User: The target is the DUF4388 domain-containing protein from Fischerella thermalis, and the binder is a 64-residue minibinder. Every structure and outcome discussed here is computed by a model; none has been measured in a laboratory.
Target sequence: MDSKMMSFIEKSNFSQLICEFNNCIKLQYNGELKIKIVKGQVYTFYYRLGRIVWATGGSHLFRRWRRLMAQYCPQIDITQVRSQLINLSIDYWDYRVLETLYSQQKINREQINTITESTINELLFDLIQEAKYGEIDYERQQQIILNSPMSFTNVQMALQEVQQLWQAWLAAGLAKFSPINYITRLIRLRLL
Starting binder sequence: MSKKEIKKKIKKVIEILNNGEDFEEEKNLKVVQEVAIYLIEKGDFEKFKKYYTPYELFLFVKAL

Structure prediction before any mutation:
Amino acid sequence: MDSKMMSFIEKSNFSQLICEFNNCIKLQYNGELKIKIVKGQVYTFYYRLGRIVWATGGSHLFRRWRRLMAQYCPQIDITQVRSQLINLSIDYWDYRVLETLYSQQKINREQINTITESTINELLFDLIQEAKYGEIDYERQQQIILNSPMSFTNVQMALQEVQQLWQAWLAAGLAKFSPINYITRLIRLRLL
Amino acid sequence: MSKKEIKKKIKKVIEILNNGEDFEEEKNLKVVQEVAIYLIEKGDFEKFKKYYTPYELFLFVKAL
């Protein structure tokens, strides 16, 4: 596959991704949006009224969760939480841990908001970078399974945060792997 | 730095990630920066993408 064909595939995938996020805003969507990339990872975004209230998935979910807990909830004994609260049989176990800790008054709303926004931003960062390597499958399910929203995140604002992360990437000389072309395209489409 | 040394340091960084430790902590910073420099300048970046998420690679950049 030559470089011109690869560039067309990347542009098409990015446009489809942005279109899907914009459609969820326009529809004031309630439910799940699952995005599966060719490598097998699944990114799940949970929606209320067109805003993202939680997100999970990607690769190395446990490493992301543990890092964010250590950073924003340093008072929480991660070893105890891991042994007592994590139920790996459900896809959204990270949400359930936060819900339980909040109900036990071990974490507060500000900690939940910060972890949730950081999780969404990190997943968007990863998804945009991973999506350029092949076909993307989209699945919407209007079932609401999360009891409480953890946030009400506007995807356009989250993508602005992702752009700032890309700028630090460029400054370190990773330009050939930079998603700057995608962020520039977002700006031209006025999603930011 | 030999190929054996960099592989050992990459494994150490994976352990830091698995433990949820901050790359910018004093005890971690040197090894994280050494791996980041390798990834940016001299490493096979595509090969290492299977060990790290894109955001984790950004964390390397931030530690510089």
The first mutant carries Y51→F on the binder's third helix. What does Y51 do, and how does the substitution fare?

Advisor: In the starting design, the backbone of Y51 hydrogen-bonds to the target's R63; its side chain makes no listed contact. Predicted binding is reduced, so the starting design remains the current lead. F51 keeps the backbone bond to R63 and adds one to the target's H60, but the pose shifts and binder N19 loses its backbone bond to R66. The only chemical change is a lost hydroxyl, and the contacts don't show why that should matter.

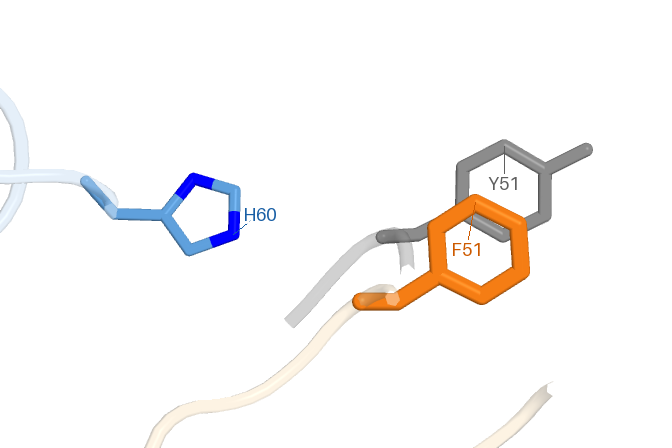
Close-up of Y51→F near the target's H60, with the old side chain in gray, the new one in orange and the target in blue. Only one of the repeated predictions is pictured each time, with dashes for its possible hydrogen bonds; the text counts only contacts that most of the models share.

User: Next, K49→E on helix 3 together with E56→N on helix 4. What were those two residues doing?

Advisor: K49 hydrogen-bonds to the target's Y133, while E56 forms a salt bridge with the target's R63. The pair is strongly disfavored by the calculation, and the lead stays as it was. The model can no longer place the binder with confidence, so there are no new contacts to read. One substitution reverses a charge and the other removes one, which probably costs the salt bridge to R63, but this mutant can't say which change matters more.

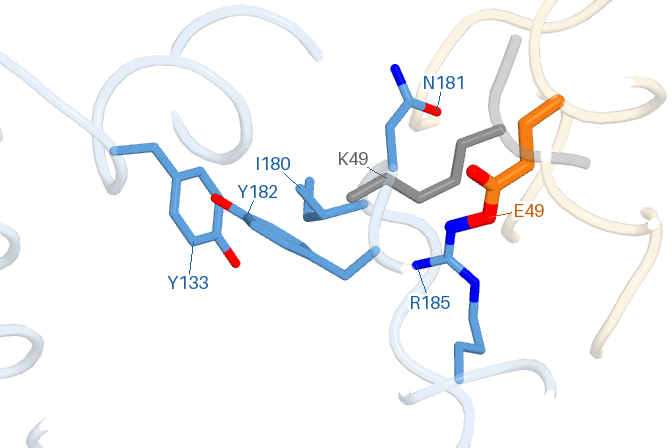
Close-up of K49→E, with the target's Y133, I180, N181, Y182 and R185 drawn.

User: What about L17→Y, on the binder's first helix?

Advisor: L17 rests its greasy side chain against the target's R63. Replacing it with tyrosine is predicted to diminish binding severely, and the current lead is kept. No reliable pose emerges for Y17. Tyrosine is larger than leucine and carries a polar hydroxyl, so a likely reason is that this spot has little room for the extra bulk.

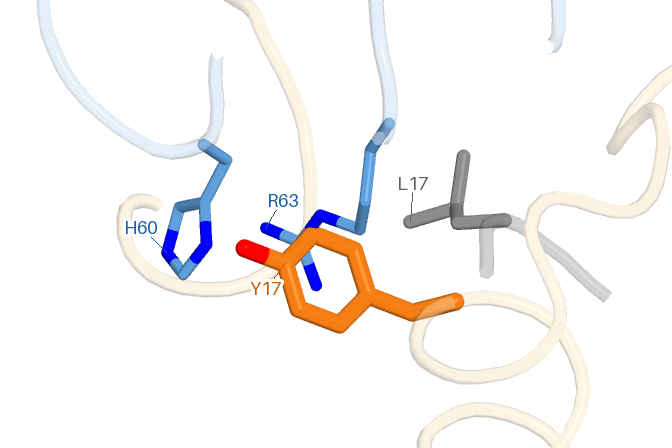
Close-up of L17→Y, laid onto the earlier design's pose, with the target's H60 and R63 drawn.

User: G20 sits in the loop after that helix. What happens with G20→Y?

Advisor: G20 makes only marginal contact with the target's R66, R67 and A70. With tyrosine there, predicted binding is weaker, and the mutant isn't carried forward. Y20 does little more than graze R66 and Q71, even though the backbone of binder K50 picks up a hydrogen bond to the target's H60. A large ring that finds no real partner may simply be a burden in this loop.

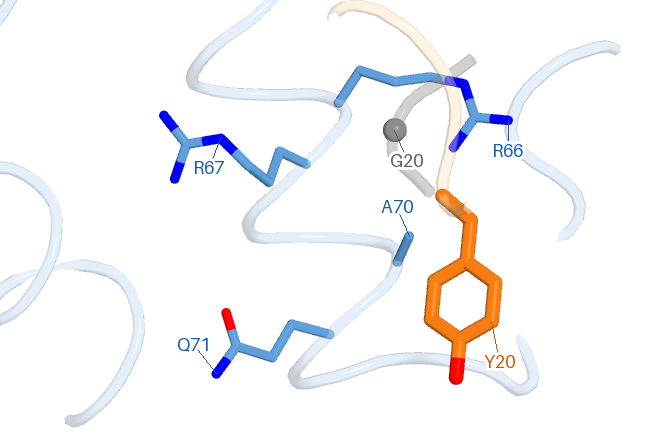
Close-up of G20→Y, with the target's R66, R67, A70 and Q71 drawn.

User: Now a neighboring pair at the start of helix 4: P54→N and Y55→E.

Advisor: P54 nestles against the target's F125, D126, Q129 and E130. Y55 covers R67, E122 and F125, and its backbone hydrogen-bonds to D126. Predicted binding drops sharply with both replaced, and the lead is unchanged. The model loses its grip on the pose. Both substitutions put polar groups where the binder had met F125 with nonpolar surface, a plausible cause, though the two effects can't be separated.

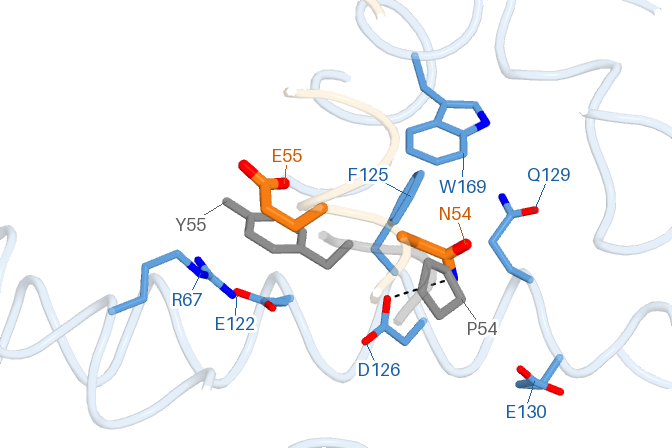
Close-up of P54→N and Y55→E, with the target's R67, E122, F125, D126, Q129, E130 and W169 drawn.

User: And F45→L on helix 3 with L57→D on helix 4?

Advisor: Neither residue has much to do with the target in this pose: F45 just grazes F177, and L57 has no lasting contact. Even so, the calculation disfavors the pair by a wide margin, and the lead stands. There is no trustworthy pose to inspect. Putting a charged aspartate in place of a greasy leucine may disturb the binder itself, but the contacts can't confirm that or clear F45→L.

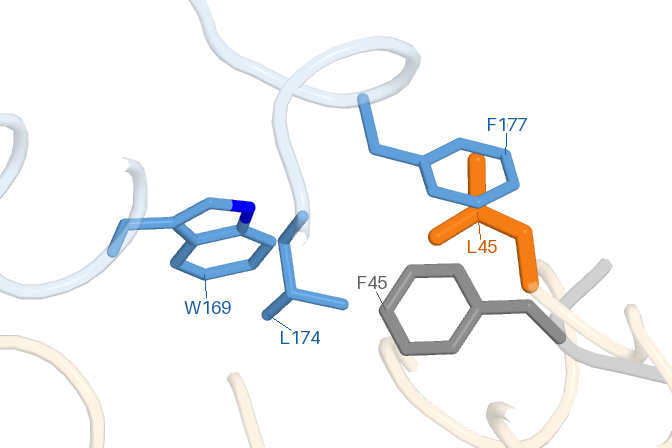
Close-up of F45→L, laid onto the earlier design's pose, with the target's W169, L174 and F177 drawn.

User: Try two helix 4 positions together, E56→I and F58→Q.

Advisor: E56 holds the salt bridge to the target's R63, and F58 lies against F125, L165 and W169. Their joint replacement is predicted to diminish binding greatly, so it is dropped. The binder's placement becomes uncertain. The pair swaps polarity both ways, with a greasy side chain facing an arginine and a polar one facing a greasy patch. That mismatch is a reasonable explanation, with the blame undivided.

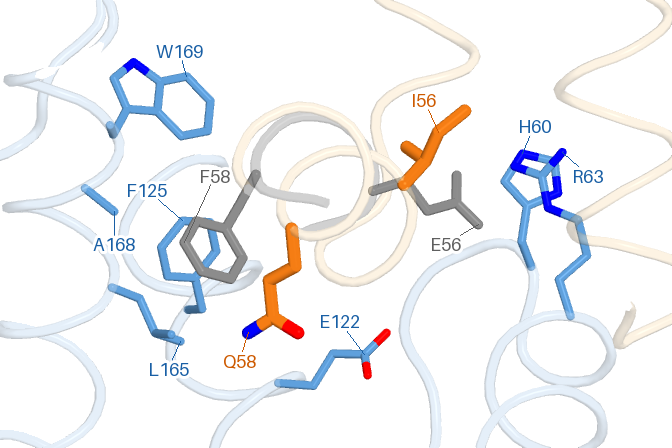
Close-up of E56→I and F58→Q, laid onto the earlier design's pose, with the target's H60, R63, E122, F125, L165, A168 and W169 drawn.

User: Position 55 again, but with another aromatic: Y55→W.

Advisor: The residue being replaced touches the target's R67, E122 and F125, with its backbone bonded to D126. Predicted binding is essentially unchanged, and the current lead is retained. W55 still covers E122 and F125, keeps the backbone bond to D126 and gains a hydrogen bond to E122, while contact with R67 disappears and the pose shifts. Tryptophan seems able to stand in because it, too, offers a broad aromatic face.

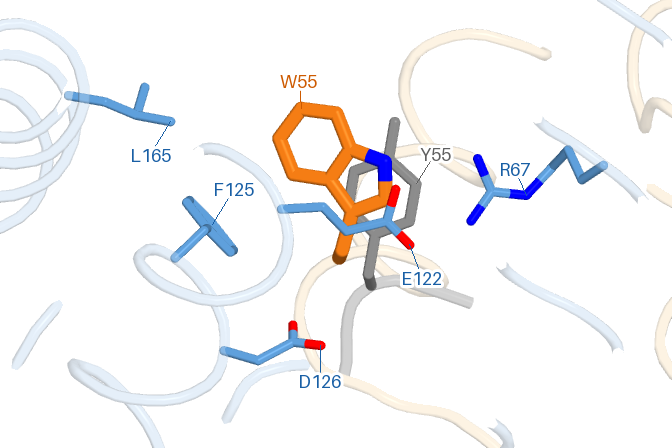
Close-up of Y55→W, with the target's R67, E122, F125, D126 and L165 drawn.

User: E56 has only been changed alongside other residues. What does E56→Q do alone?

Advisor: This tests the salt bridge to the target's R63 directly, since glutamine is nearly the same size as glutamate but has no charge. Predicted binding is far weaker, and the lead keeps its glutamate. The model offers no dependable pose for Q56. With size almost constant, the missing negative charge is the likeliest cause.

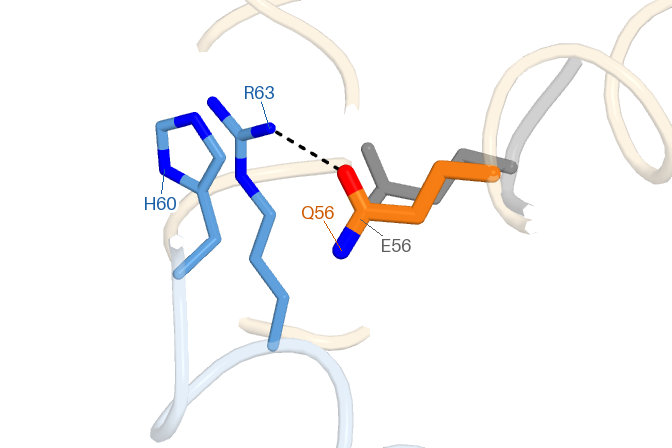
Close-up of E56→Q, with the target's H60 and R63 drawn.

User: Next comes I40→H on helix 2, paired with Y55→R.

Advisor: I40 has no stable contact with the target, whereas Y55 has the aromatic and backbone contacts already described. The result is a large predicted loss, and neither substitution is kept. Again the pose can't be trusted. Arginine might have been expected to like the target's acidic E122 and D126, but it gives up the aromatic ring over F125. That may be part of the problem, although I40→H could contribute as well.

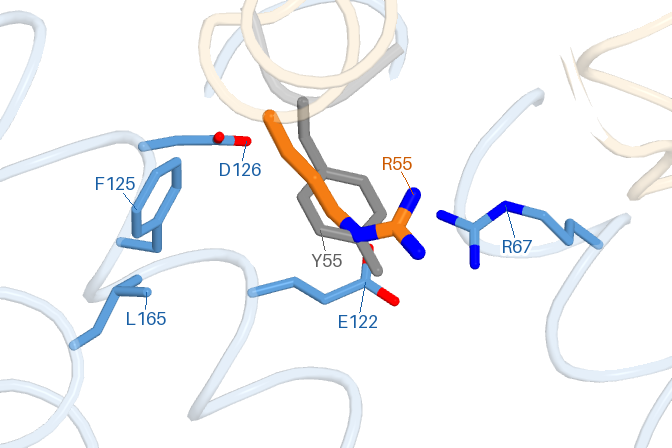
Close-up of Y55→R, with the target's R67, E122, F125, D126 and L165 drawn.

User: What if both ends of helix 4 change, with P54→L and V61→A?

Advisor: P54 covers the target's F125, D126, Q129 and E130, and V61 leans on W169. The calculation strongly disfavors this mutant, so the lead is still the starting design. No confident placement survives. Both new residues are nonpolar, so polarity isn't the issue; alanine does offer less surface to W169, but nothing here shows which substitution does the harm.

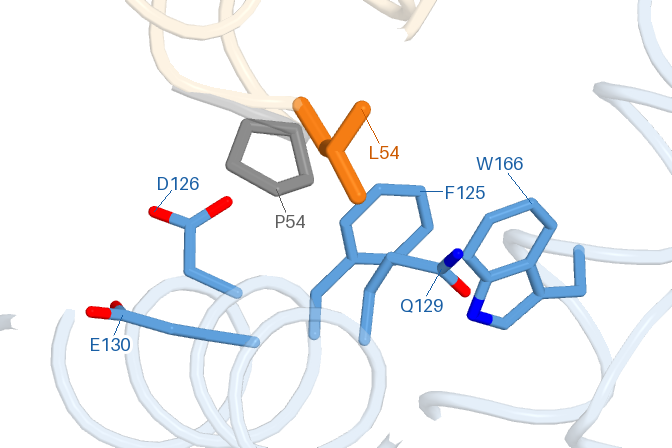
Close-up of P54→L, with the target's F125, D126, Q129, E130 and W166 drawn.

User: Back to the end of helix 1: N18→Q and G20→M together.

Advisor: N18 uses its backbone to hydrogen-bond to the target's R66, and G20 sits lightly near R66, R67 and A70. Predicted binding is reduced, and the pair is set aside. Q18 has no steady contact and M20 only brushes R63. The pose also moves, costing L17 its contact with R63 and N19 its backbone bond to R66. The longer side chains may crowd this turn, though their effects aren't separated.

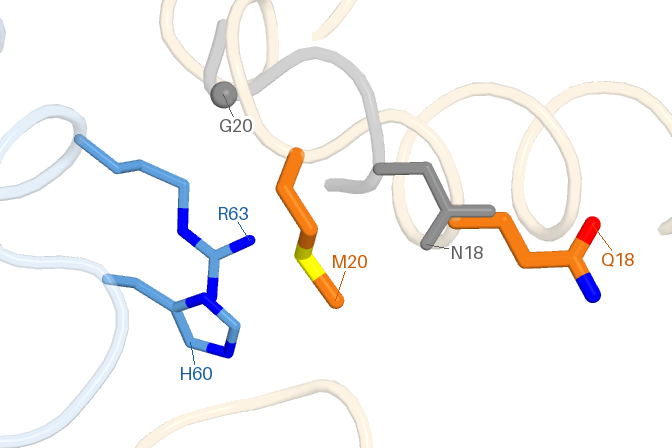
Close-up of N18→Q and G20→M, with the old binder laid onto the new pose and the target's H60 and R63 drawn.

User: Now two tyrosines lose their hydroxyls: Y52→F in the loop and Y55→F on helix 4.

Advisor: Y52 has slight contact with the target's R63, while Y55 covers R67, E122 and F125. Predicted binding is improved, so both substitutions are carried forward in a new lead. F52 still only skims R63. F55 stays against E122 and F125 and keeps its backbone bond to D126, but no longer covers R67. Perhaps the hydroxyls cost more to bury than they returned; the pair doesn't show which substitution helps.

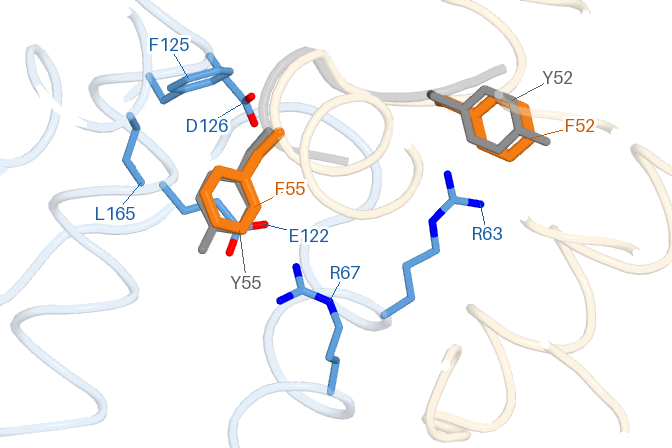
Close-up of Y52→F and Y55→F, with the target's R63, R67, E122, F125, D126 and L165 drawn.

User: Starting from that lead, what does I14→S on helix 1 do?

Advisor: I14 has only a glancing contact with the target's R63. The substitution is predicted to boost binding, and S14 joins F52 and F55 in the current lead. S14 itself still just touches R63. Nearby, L17 gains a backbone hydrogen bond to R66 and N18 gains a hydrogen bond to R63, while N19 loses its backbone bond to R66. A small polar residue may suit the surroundings of a charged arginine better than isoleucine does.

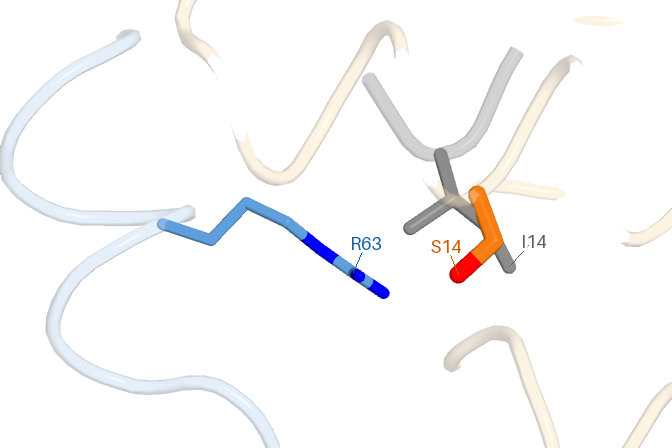
Close-up of I14→S, with the target's R63 drawn.

User: And F58→V on this lead?

Advisor: F58 now reaches the target's F125, L165, A168 and W169. Predicted binding is weaker with valine, so F58 stays. V58 holds on to F125 and W169 but loses L165 and A168. Valine is still greasy, so the likely shortfall is its smaller size and missing ring.

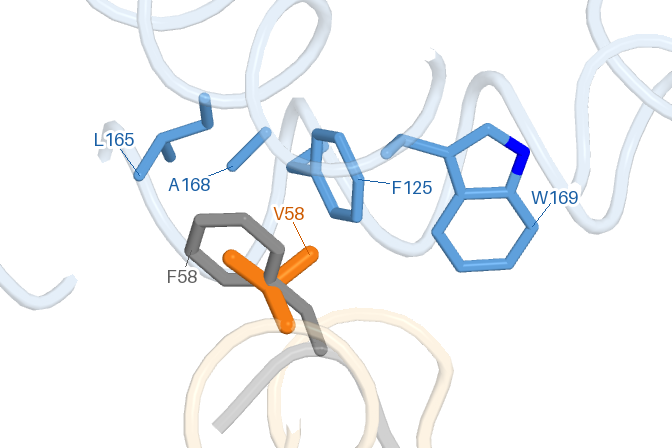
Close-up of F58→V, with the target's F125, L165, A168 and W169 drawn.

User: Which design is the overall best, and how does it compare with the start?

Advisor: It is the lead carrying I14→S, Y52→F and Y55→F, with binding predicted to be far stronger than the starting design's and a confidently modelled interface.
Final binder sequence: MSKKEIKKKIKKVSEILNNGEDFEEEKNLKVVQEVAIYLIEKGDFEKFKKYFTPFELFLFVKAL

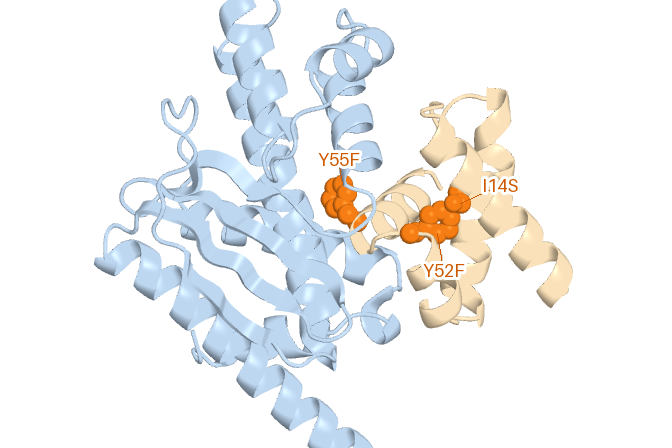
The whole final complex, with the target in pale blue, the binder in pale orange and the side chains that differ from the start as orange spheres.

User: So what does this target want from a binder?

Advisor: The predictions favor a fourth helix that joins a greasy face to one well-placed negative charge. The charge is E56, paired with the target's R63. Losing it alone is predicted to be very costly, so keep glutamate there.

Beside it, F58 fills the patch formed by the target's F125, L165, A168 and W169. It should stay large and aromatic, since valine alone is predicted to be weaker. Position 55 wants an aromatic ring against E122 and F125: tryptophan holds even, and phenylalanine is part of an improved pair. Charged residues there appear only in pairs that fail badly, so avoiding them is sensible but not proven. P54 is also best left alone, with the same doubt.

On helix 1, the predictions favor leucine at 17, against R63, and not the bulkier tyrosine. Serine at 14 is favored over isoleucine. Keep G20 small: tyrosine alone weakens predicted binding, and methionine does no better in a pair. Y51 is worth keeping too, although its contacts don't explain why.